# Designing a minibinder against a CYTH domain-containing protein

The starting design was a 67-residue minibinder with three helices, set against a CYTH domain-containing protein from Alphaproteobacteria. It lay across several target strands, the neighbouring loops and a helix. All structures and binding outcomes here came from computational prediction, and none was measured experimentally.

Target sequence: MELPKYALFEHERRFLVDPARCPPLDGAAMVRIEDLYIVATRLRLRRVTGAGAAPVYKLCRKYLSDDPVSAPITNLYLTAEEFAQLDVLPGNRISKCRYRIDGFGLDVFEGRHAGLIIAEIEAPTQAAVLAQMMPGWAMREVTGDPAYSGAELARTA

Starting binder sequence: MRELTEEEKRINEENFKDLEELGKKLNKSAAELLSEVFEYLPPEFDEIGAILKYAKEYFEKKLAEAS

This is the structural model for those sequences.
């Protein structure tokens, strides 16, 4: 598939976190992330709140990629009103708290996925993200594993 | 982040409804049509209102060409 002209590449690796080794989360910067994966599309509507900042609203589309580490994405930042107009669409919802630790975003899931912690790290280039060593608190890498995609987790939430 | 005017809100709502009607003819939801146009977006479309208008015009044209 040809890349859309204006999509940006996201270079990202994801790790399943060992709950017994999880770094301390109290005191780390935290945001709440609420996602809607809009049914029958590749669109994700996201609201991010917390950390003493104004809410952030985004609409993201990930494009197909043969490379599990690097995929093109389009991110549109939305006003609160634009978000509200889209937030009524049918889809699968999931929420999590994201903690910033050592350059990683550790996503702590609640509800049906309570106990699941996934760490994500991004870098400006594929080479930089591939150079990242697996953190000592991680059980295994789940980059590109469909069972741990946001869309699949939202579907089974 | 800028606020939408009342006119912009009305236009966005109208364009979304038009996209829903187009979707009925194409057996797809408005959200599916919106998602499809992301494959073709020009760089100046960085607001959802512009994308909704583009999607409406794009699928109106596709239906006209099929008739």
């Amino acid at each position: 598939m040809e890349l859309p002209k204006y999509a940006l590449f996201e270079h990202e690796r994801r790790f399943l976190v060992d709950p017994a080794r999880c770094p301390p989360l109290d005191g780390a910067a935290m945001v709440r992330i609420e996602d809607l994966y809009i049914v029958a599309t590749r669109l994700r509507l996201r609201r991010v709140t917390g950390a003493g900042a104004a809410p952030v609203y985004k609409l993201c589309r990930k494009y197909l990629s043969d490379d599990p580490v690097s995929a093109p994405i389009t991110n549109l930042y939305l006003t609160a009103e634009e978000f509200a107009q889209l937030d009524v669409l049918p889809g699968n919802r999931i929420s999590k708290c994201r903690y910033r630790i050592d350059g990683f975003g550790l996503d702590v899931f609640e509800g049906r996925h309570a106990g699941l912690i996934i760490a994500e790290i991004e870098a400006p280039t594929q080479a930089a993200v591939l150079a990242q060593m697996m953190p000592g608190w991680a059980m295994r890498e789940v980059t590109g594993d469909p069972a741990y995609s946001g869309a699949e987790l939202a579907r089974t939430a | 982040m800028r606020e939408l005017t009342e006119e912009e809100k009305r236009i966005n709502e109208e364009n979304f409804k038009d996209l829903e009607e187009l979707g009925k003819k194409l057996n797809k939801s408005a959200a599916e049509l919106l998602s499809e146009v992301f494959e073709y977006l020009p760089p100046e479309f960085d607001e959802i209102g512009a994308i909704l208008k583009y999607a409406k015009e794009y699928f109106e044209k596709k239906l006209a060409e099929a008739s």

Residues belong to the binder unless labelled as the target's. On helix 2, F38 rested against target L43, L59, R61, T74 and L76 and made a backbone hydrogen bond to target Y63. Nearby, S35 and E39 both engaged target R61. Helix 3 placed I48 against target L78 and E82, and I51 against target L76. The N-terminus and helix 1 ran along the target from Y77 to L89.

Each design was compared with the reference, meaning the best design up to that point, initially the starting one.

1. I48A made predicted affinity fall sharply. I48, on helix 3, had packed against target L78 and E82, whereas the alanine design could not be placed on the target with confidence. A lone methyl group was probably too short to cover this partly hydrophobic patch.

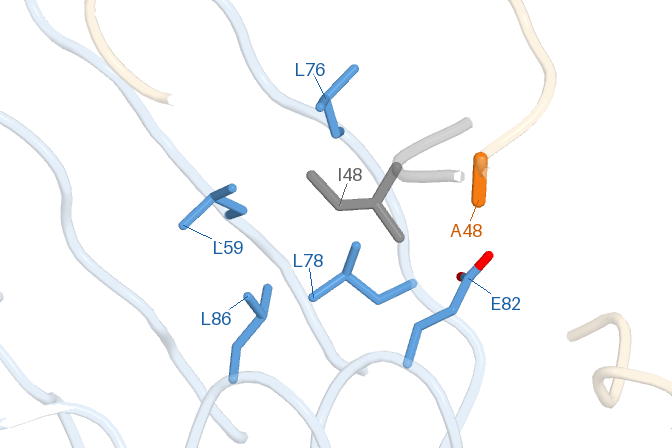
I48A overlaid on the earlier pose near target L76, L78 and E82, with the old side chain in gray, the new one in orange and target residues in blue. These views use one predicted model apiece and draw its polar contacts as dashes; the text counts only contacts that most of the models share.

2. G49S scored below the reference and gave no reliable pose. G49, on helix 3, had no consistent contact with the target, so the contacts did not explain the result. Even a small side chain may have crowded the binder's own fold.

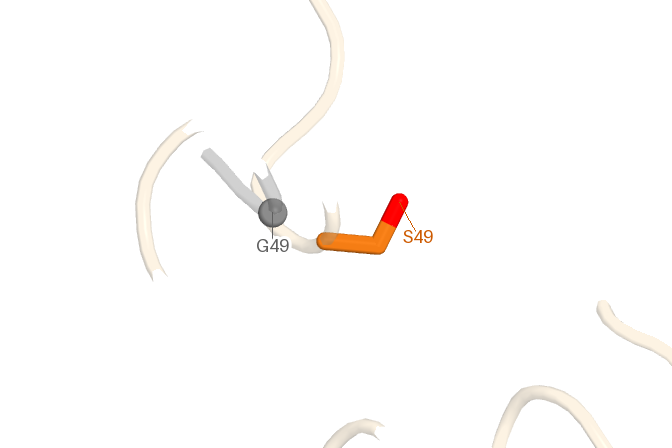
G49S, with no target residue near enough to be drawn.

3. With F16E, S35L and L41M, the design was predicted to bind much more weakly, and its pose was uncertain. F16, on helix 1, had covered target L89, a poor partner for a charged glutamate. S35 had lain against target T41 and L43 with a backbone hydrogen bond to target R61, a fairly polar setting for leucine. L41 had only grazed target Y6. No single swap could be blamed.

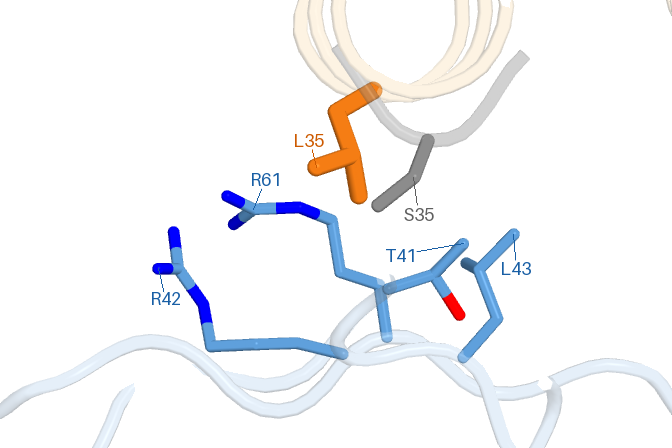
S35L beside target T41, R42, L43 and R61.

4. L4F, L34I and E39K together scored far below the reference, with no dependable placement. L4, in the N-terminal loop, had packed on target E81 and E82, while L34 on helix 2 had no steady partner. E39 had formed a salt bridge with target R61, so lysine would have turned attraction into repulsion. That was a plausible cause, though it was not tested alone.

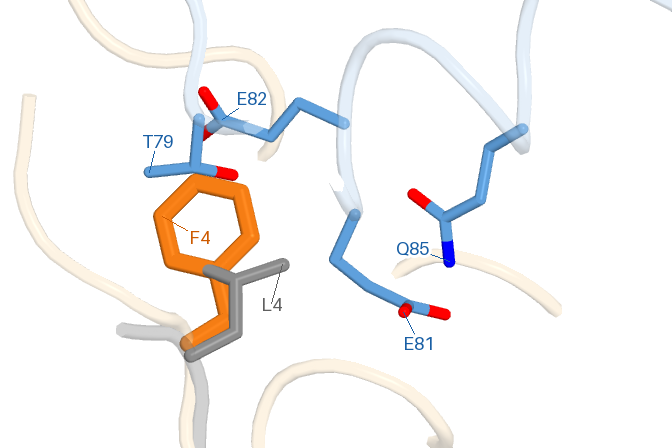
L4F overlaid on the earlier pose near target T79, E81, E82 and Q85.

5. Combining F16K, L41P and P43L brought a large fall in predicted affinity and left the pose unresolved. Lysine replaced the ring that had covered target L89. In the loop after helix 2, P43 had packed on target Y6 and L41 had brushed it. Relocating a proline could have reshaped that loop, but its effect was inseparable from the change at F16.

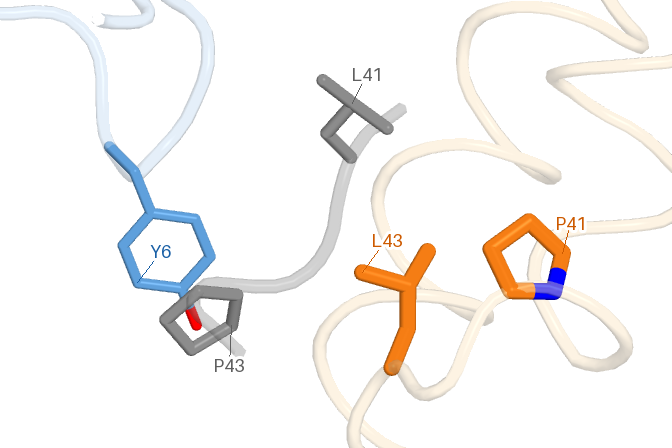
P43L and L41P overlaid on the earlier pose beside target Y6.

6. For N12G, P42V and I51L, predicted binding was much weaker and no trustworthy pose emerged. N12 had lightly touched target Q85, P42 had skimmed target Y6, and I51 had packed on target L76. Glycine in helix 1 and the loss of a loop proline may have loosened the binder, or leucine may have fitted differently from isoleucine.

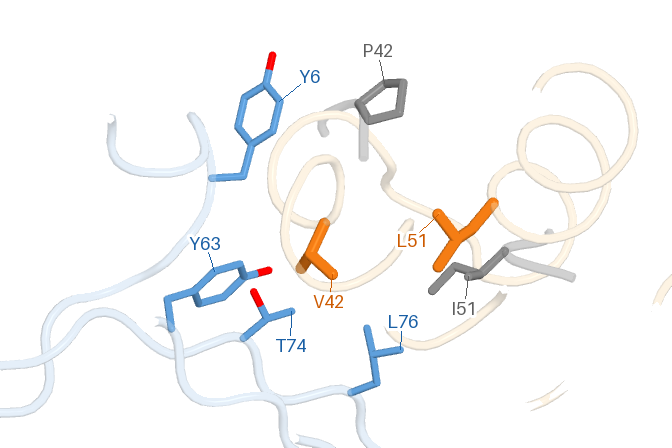
P42V and I51L overlaid on the earlier pose near target Y6, Y63, T74 and L76.

7. The design with E13D, L34Y and P43Q scored below the reference, without a settled pose. E13 had been at the fringe of target Q85, L34 had no regular contact, and P43 had rested on target Y6. Aspartate's low helix propensity, tyrosine's bulk and the loss of proline packing were all possible contributors.

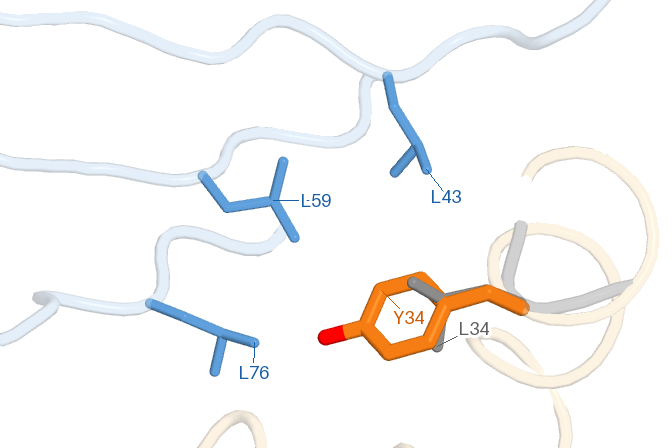
L34Y overlaid on the earlier pose near target L43, L59 and L76.

8. Predicted affinity fell steeply with F16L, A31S and F38N, and the binder had no convincing placement. F16 had packed on target L89, and A31 on helix 2 had sat at the edge of target I38, T41, L43 and L89. The most suspect swap was F38N, which put a small polar amide where a ring had spanned target L43, L59 and L76, although the other swaps may have contributed.

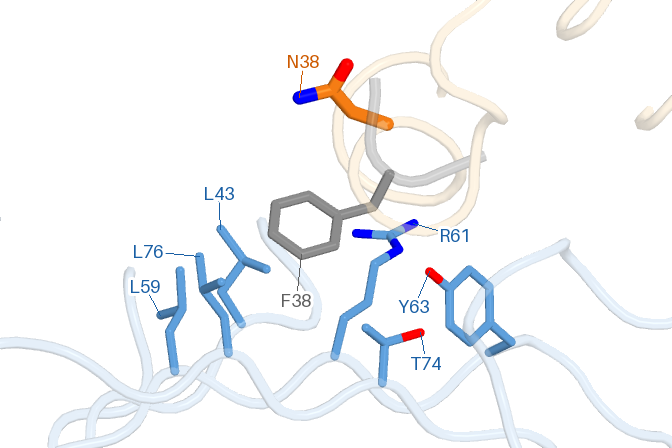
F38N among target L43, L59, R61, Y63, T74 and L76.

9. L34Q alone was predicted to bind far more weakly, again with an uncertain pose. L34 had made no steady target contact, so no lost contact accounted for this. It lay near target L43 and L59, and a polar amide may have suited neither that hydrophobic neighbourhood nor the binder's core.

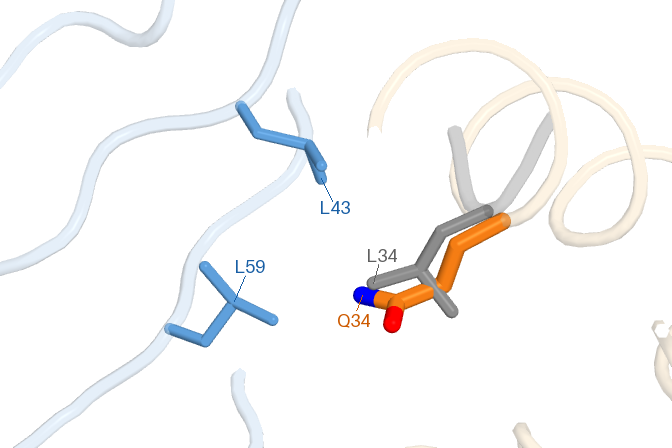
L34Q overlaid on the earlier pose near target L43 and L59.

10. M1K, R2E and A31V lowered predicted affinity, and the complex was not modelled confidently. M1 had packed along target Y77, L78 and T79, with R2 just reaching target T79. Lysine added charge at that packing site, while valine added branched bulk where A31 had lightly met target I38, T41, L43 and L89. Their separate effects were unknown.

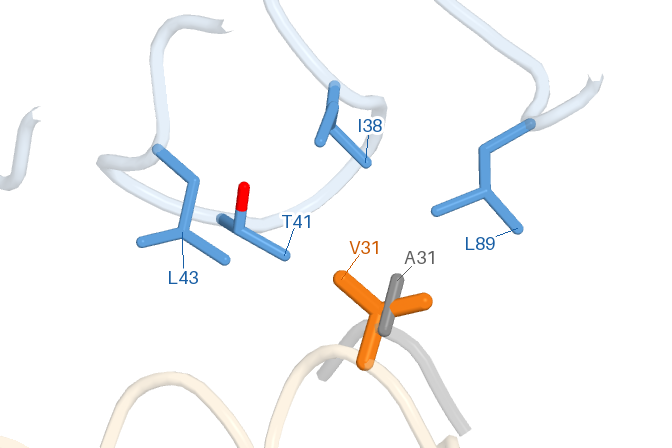
A31V near target I38, T41, L43 and L89.

11. R2E, P43L and I48K scored above the reference. K48 packed on target Y77 and L78 instead of L78 and E82, presumably using the long hydrocarbon stem that alanine lacked. E2 lost the faint contact with target T79, and L43 only brushed target K5 and Y6. Elsewhere, F16 gained packing on target Q85 and L86, but M1 lost its contacts and E8 came near the like-charged target E81. The gain could not be assigned to one swap, and this design became the reference with all three.

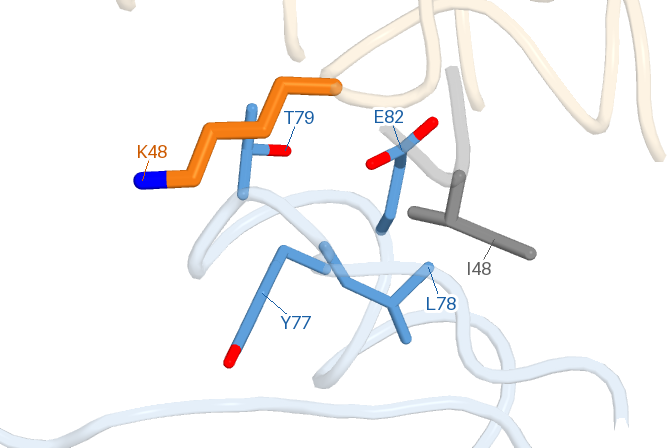
I48K near target Y77, L78, T79 and E82, with the old binder overlaid on the new pose.

12. F38V caused a large drop in predicted affinity. The phenylalanine had packed across target L43, L59, R61, T74 and L76, and the valine design had no reliable pose. Valine is hydrophobic too, but probably could not reach across so broad a site.

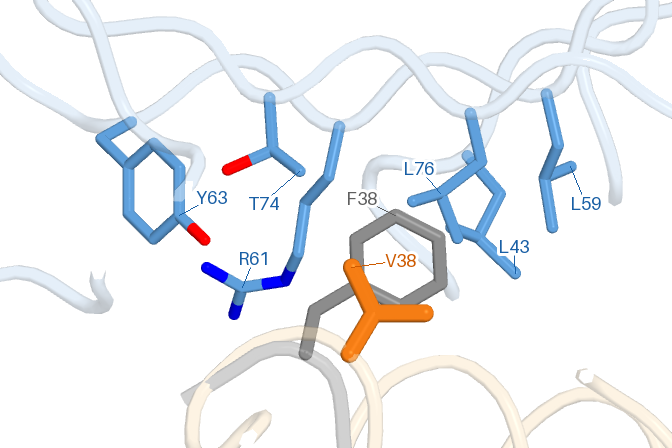
F38V among target L43, L59, R61, Y63, T74 and L76.

13. F38A scored far below the reference and could not be positioned confidently. Removing the ring would have left the same target leucines largely uncovered, consistent with a need for bulk at this point on helix 2.

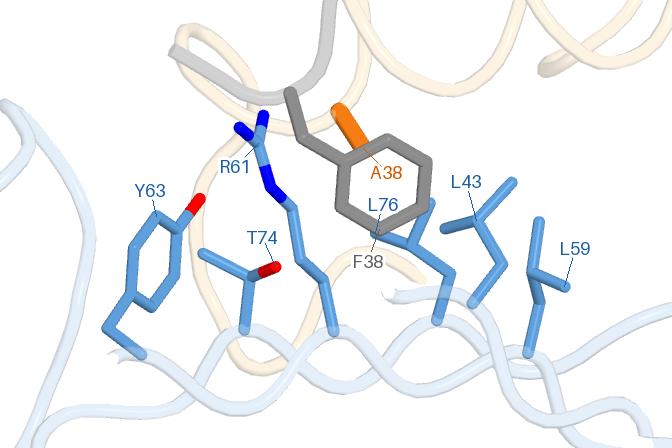
F38A among target L43, L59, R61, Y63, T74 and L76.

14. F38Y was predicted to bind much more weakly, with its placement in doubt. Tyrosine kept the ring and added only a hydroxyl, so aromatic bulk was not sufficient. The site around target L59 and L76 may have lacked room or a hydrogen-bonding partner for that group.

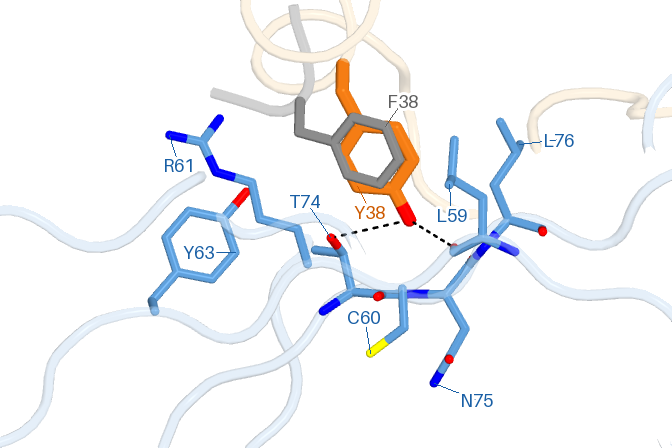
F38Y near target L59, R61, Y63, T74 and L76.

15. With F45L, predicted affinity fell a long way and no firm pose remained. F45, in the loop before helix 3, had packed on target L76 and made a backbone hydrogen bond to target Y6. Leucine has the same backbone atoms, so the larger, flat ring probably mattered for packing or for holding the loop in place.

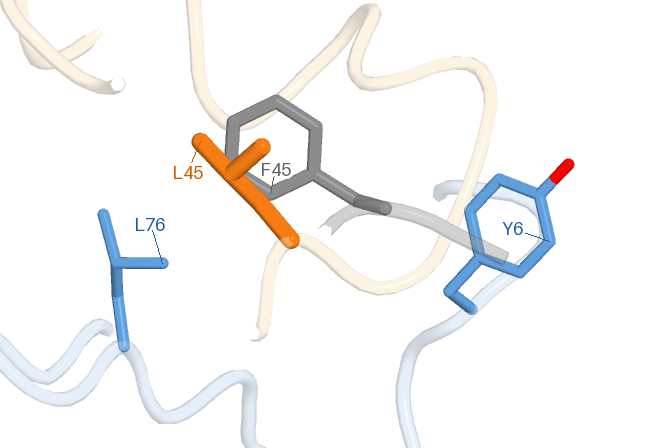
F45L beside target Y6 and L76.

16. S35D raised predicted affinity greatly. Aspartate kept the serine's packing on target T41 and L43 and its backbone hydrogen bond to target R61. It added a salt bridge with target R61 and a hydrogen bond to the backbone of target R42. A short carboxylate appeared well matched to this basic patch, supplying new polar contacts while preserving the old ones. The swap was carried into the new reference.

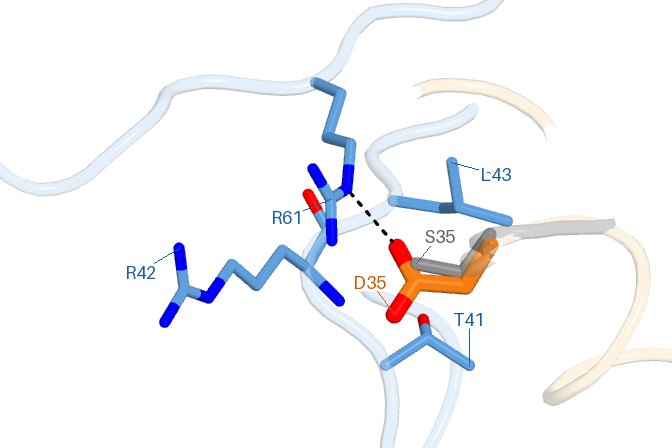
S35D beside target T41, R42, L43 and R61.

17. After E2R, E39D and K48L, the design was predicted to bind more tightly. D39 gave up the glutamate's packing on target R61 and Y63 but formed salt bridges with both target R42 and R61. L48 packed on target L76, L78, E82 and L86, a mostly hydrophobic set, where lysine had met target Y77 and L78. The restored R2 grazed target T79, and M1 regained target Y77, L78 and T79. Meanwhile, F16 lost target Q85, and L34 lost packing it had acquired on target L59 and L86. The three swaps shared the credit and entered the reference together.

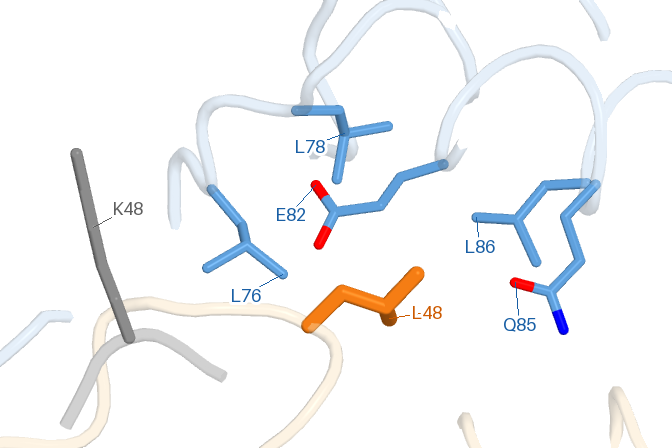
K48L near target L76, L78, E82 and L86, with the old binder overlaid on the new pose.

18. A30M, D35S and D46S scored well below the reference, a large loss. Of the aspartate's contacts, S35 kept only the packing on target T41, losing the bonds to target R42 and R61. M30 on helix 2 newly reached target L89, while F16 shifted from there to target Q85 and L86. In the loop, S46 packed on target Y6, where D46 had skimmed target L76. E32 and L34 also lost packing, though N12 gained a hydrogen bond to target E82. Given design 16, removing D35 was the likeliest cause.

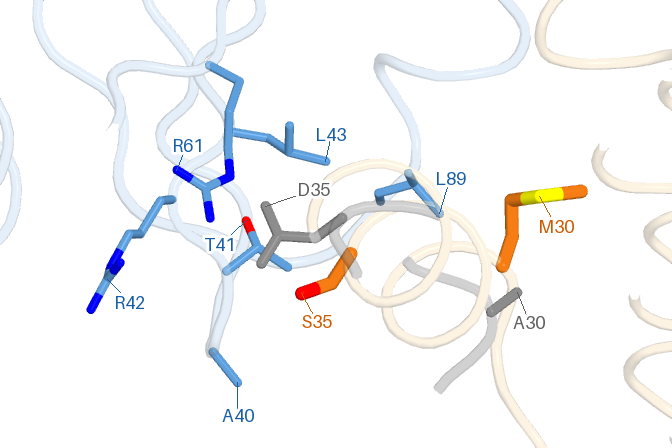
D35S and A30M near target T41, R42, L43, R61 and L89.

19. F16K, D39E and L48I lowered predicted affinity markedly. E39 kept the salt bridges to target R42 and R61 and added packing on target R61 and Y63, while I48 had the same partners as leucine. K16 exchanged packing on target L89 for a hydrogen bond to the backbone of target Q85. K9 and N12 also formed hydrogen bonds to target Q85, but K9 lost its salt bridge with target E81. The contacts pointed toward helix 1, although F16K was not isolated.

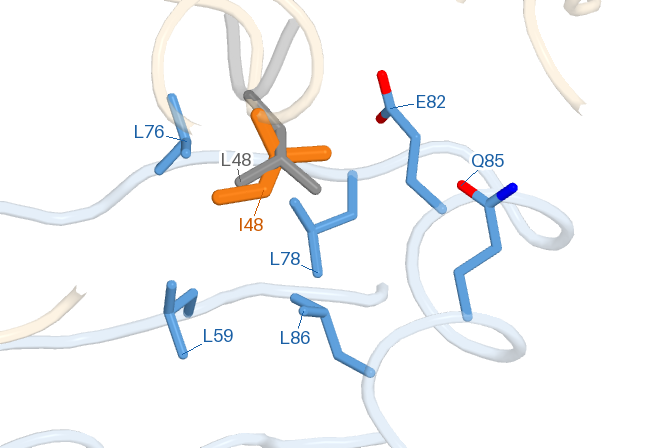
L48I near target L59, L76, L78, E82 and L86.

Design 17 was the best overall. It scored far above the start, had a confidently predicted interface, and carried the net swaps S35D, E39D, P43L and I48L.

Final binder sequence: MRELTEEEKRINEENFKDLEELGKKLNKSAAELLDEVFDYLPLEFDELGAILKYAKEYFEKKLAEAS

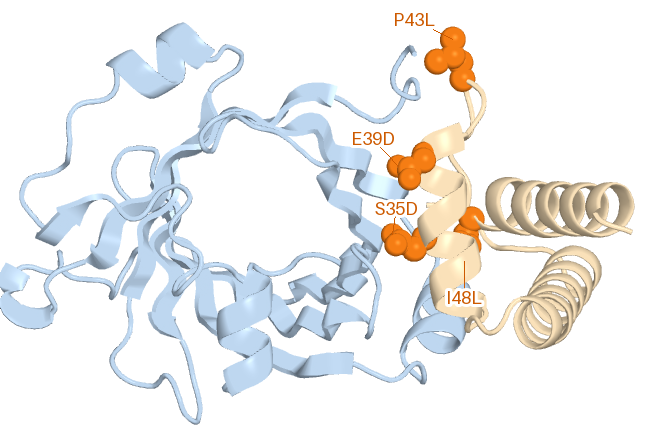
The final complex, with the target in pale blue, the binder in pale orange and side chains that differ from the start as orange spheres.

The predictions favored a hydrophobic centre with acidic residues beside it. Position 38 needed phenylalanine against the target strands, as valine, alanine and tyrosine all scored far lower. Aspartate at 35, facing target R42 and R61, gave the clearest single gain, and the best design paired it with another aspartate at 39. Phenylalanine was preferred to leucine at 45, and leucine to glutamine at 34. Position 48 suited a side chain long enough to pack on target L78, with leucine in the best design. F16 on target L89 also looked worth keeping, though it was only ever changed alongside other residues. The predictions weighed against shrinking these hydrophobic anchors, adding polar groups at 34 or 38, replacing G49 with serine and, less certainly, placing a positive charge opposite target R61.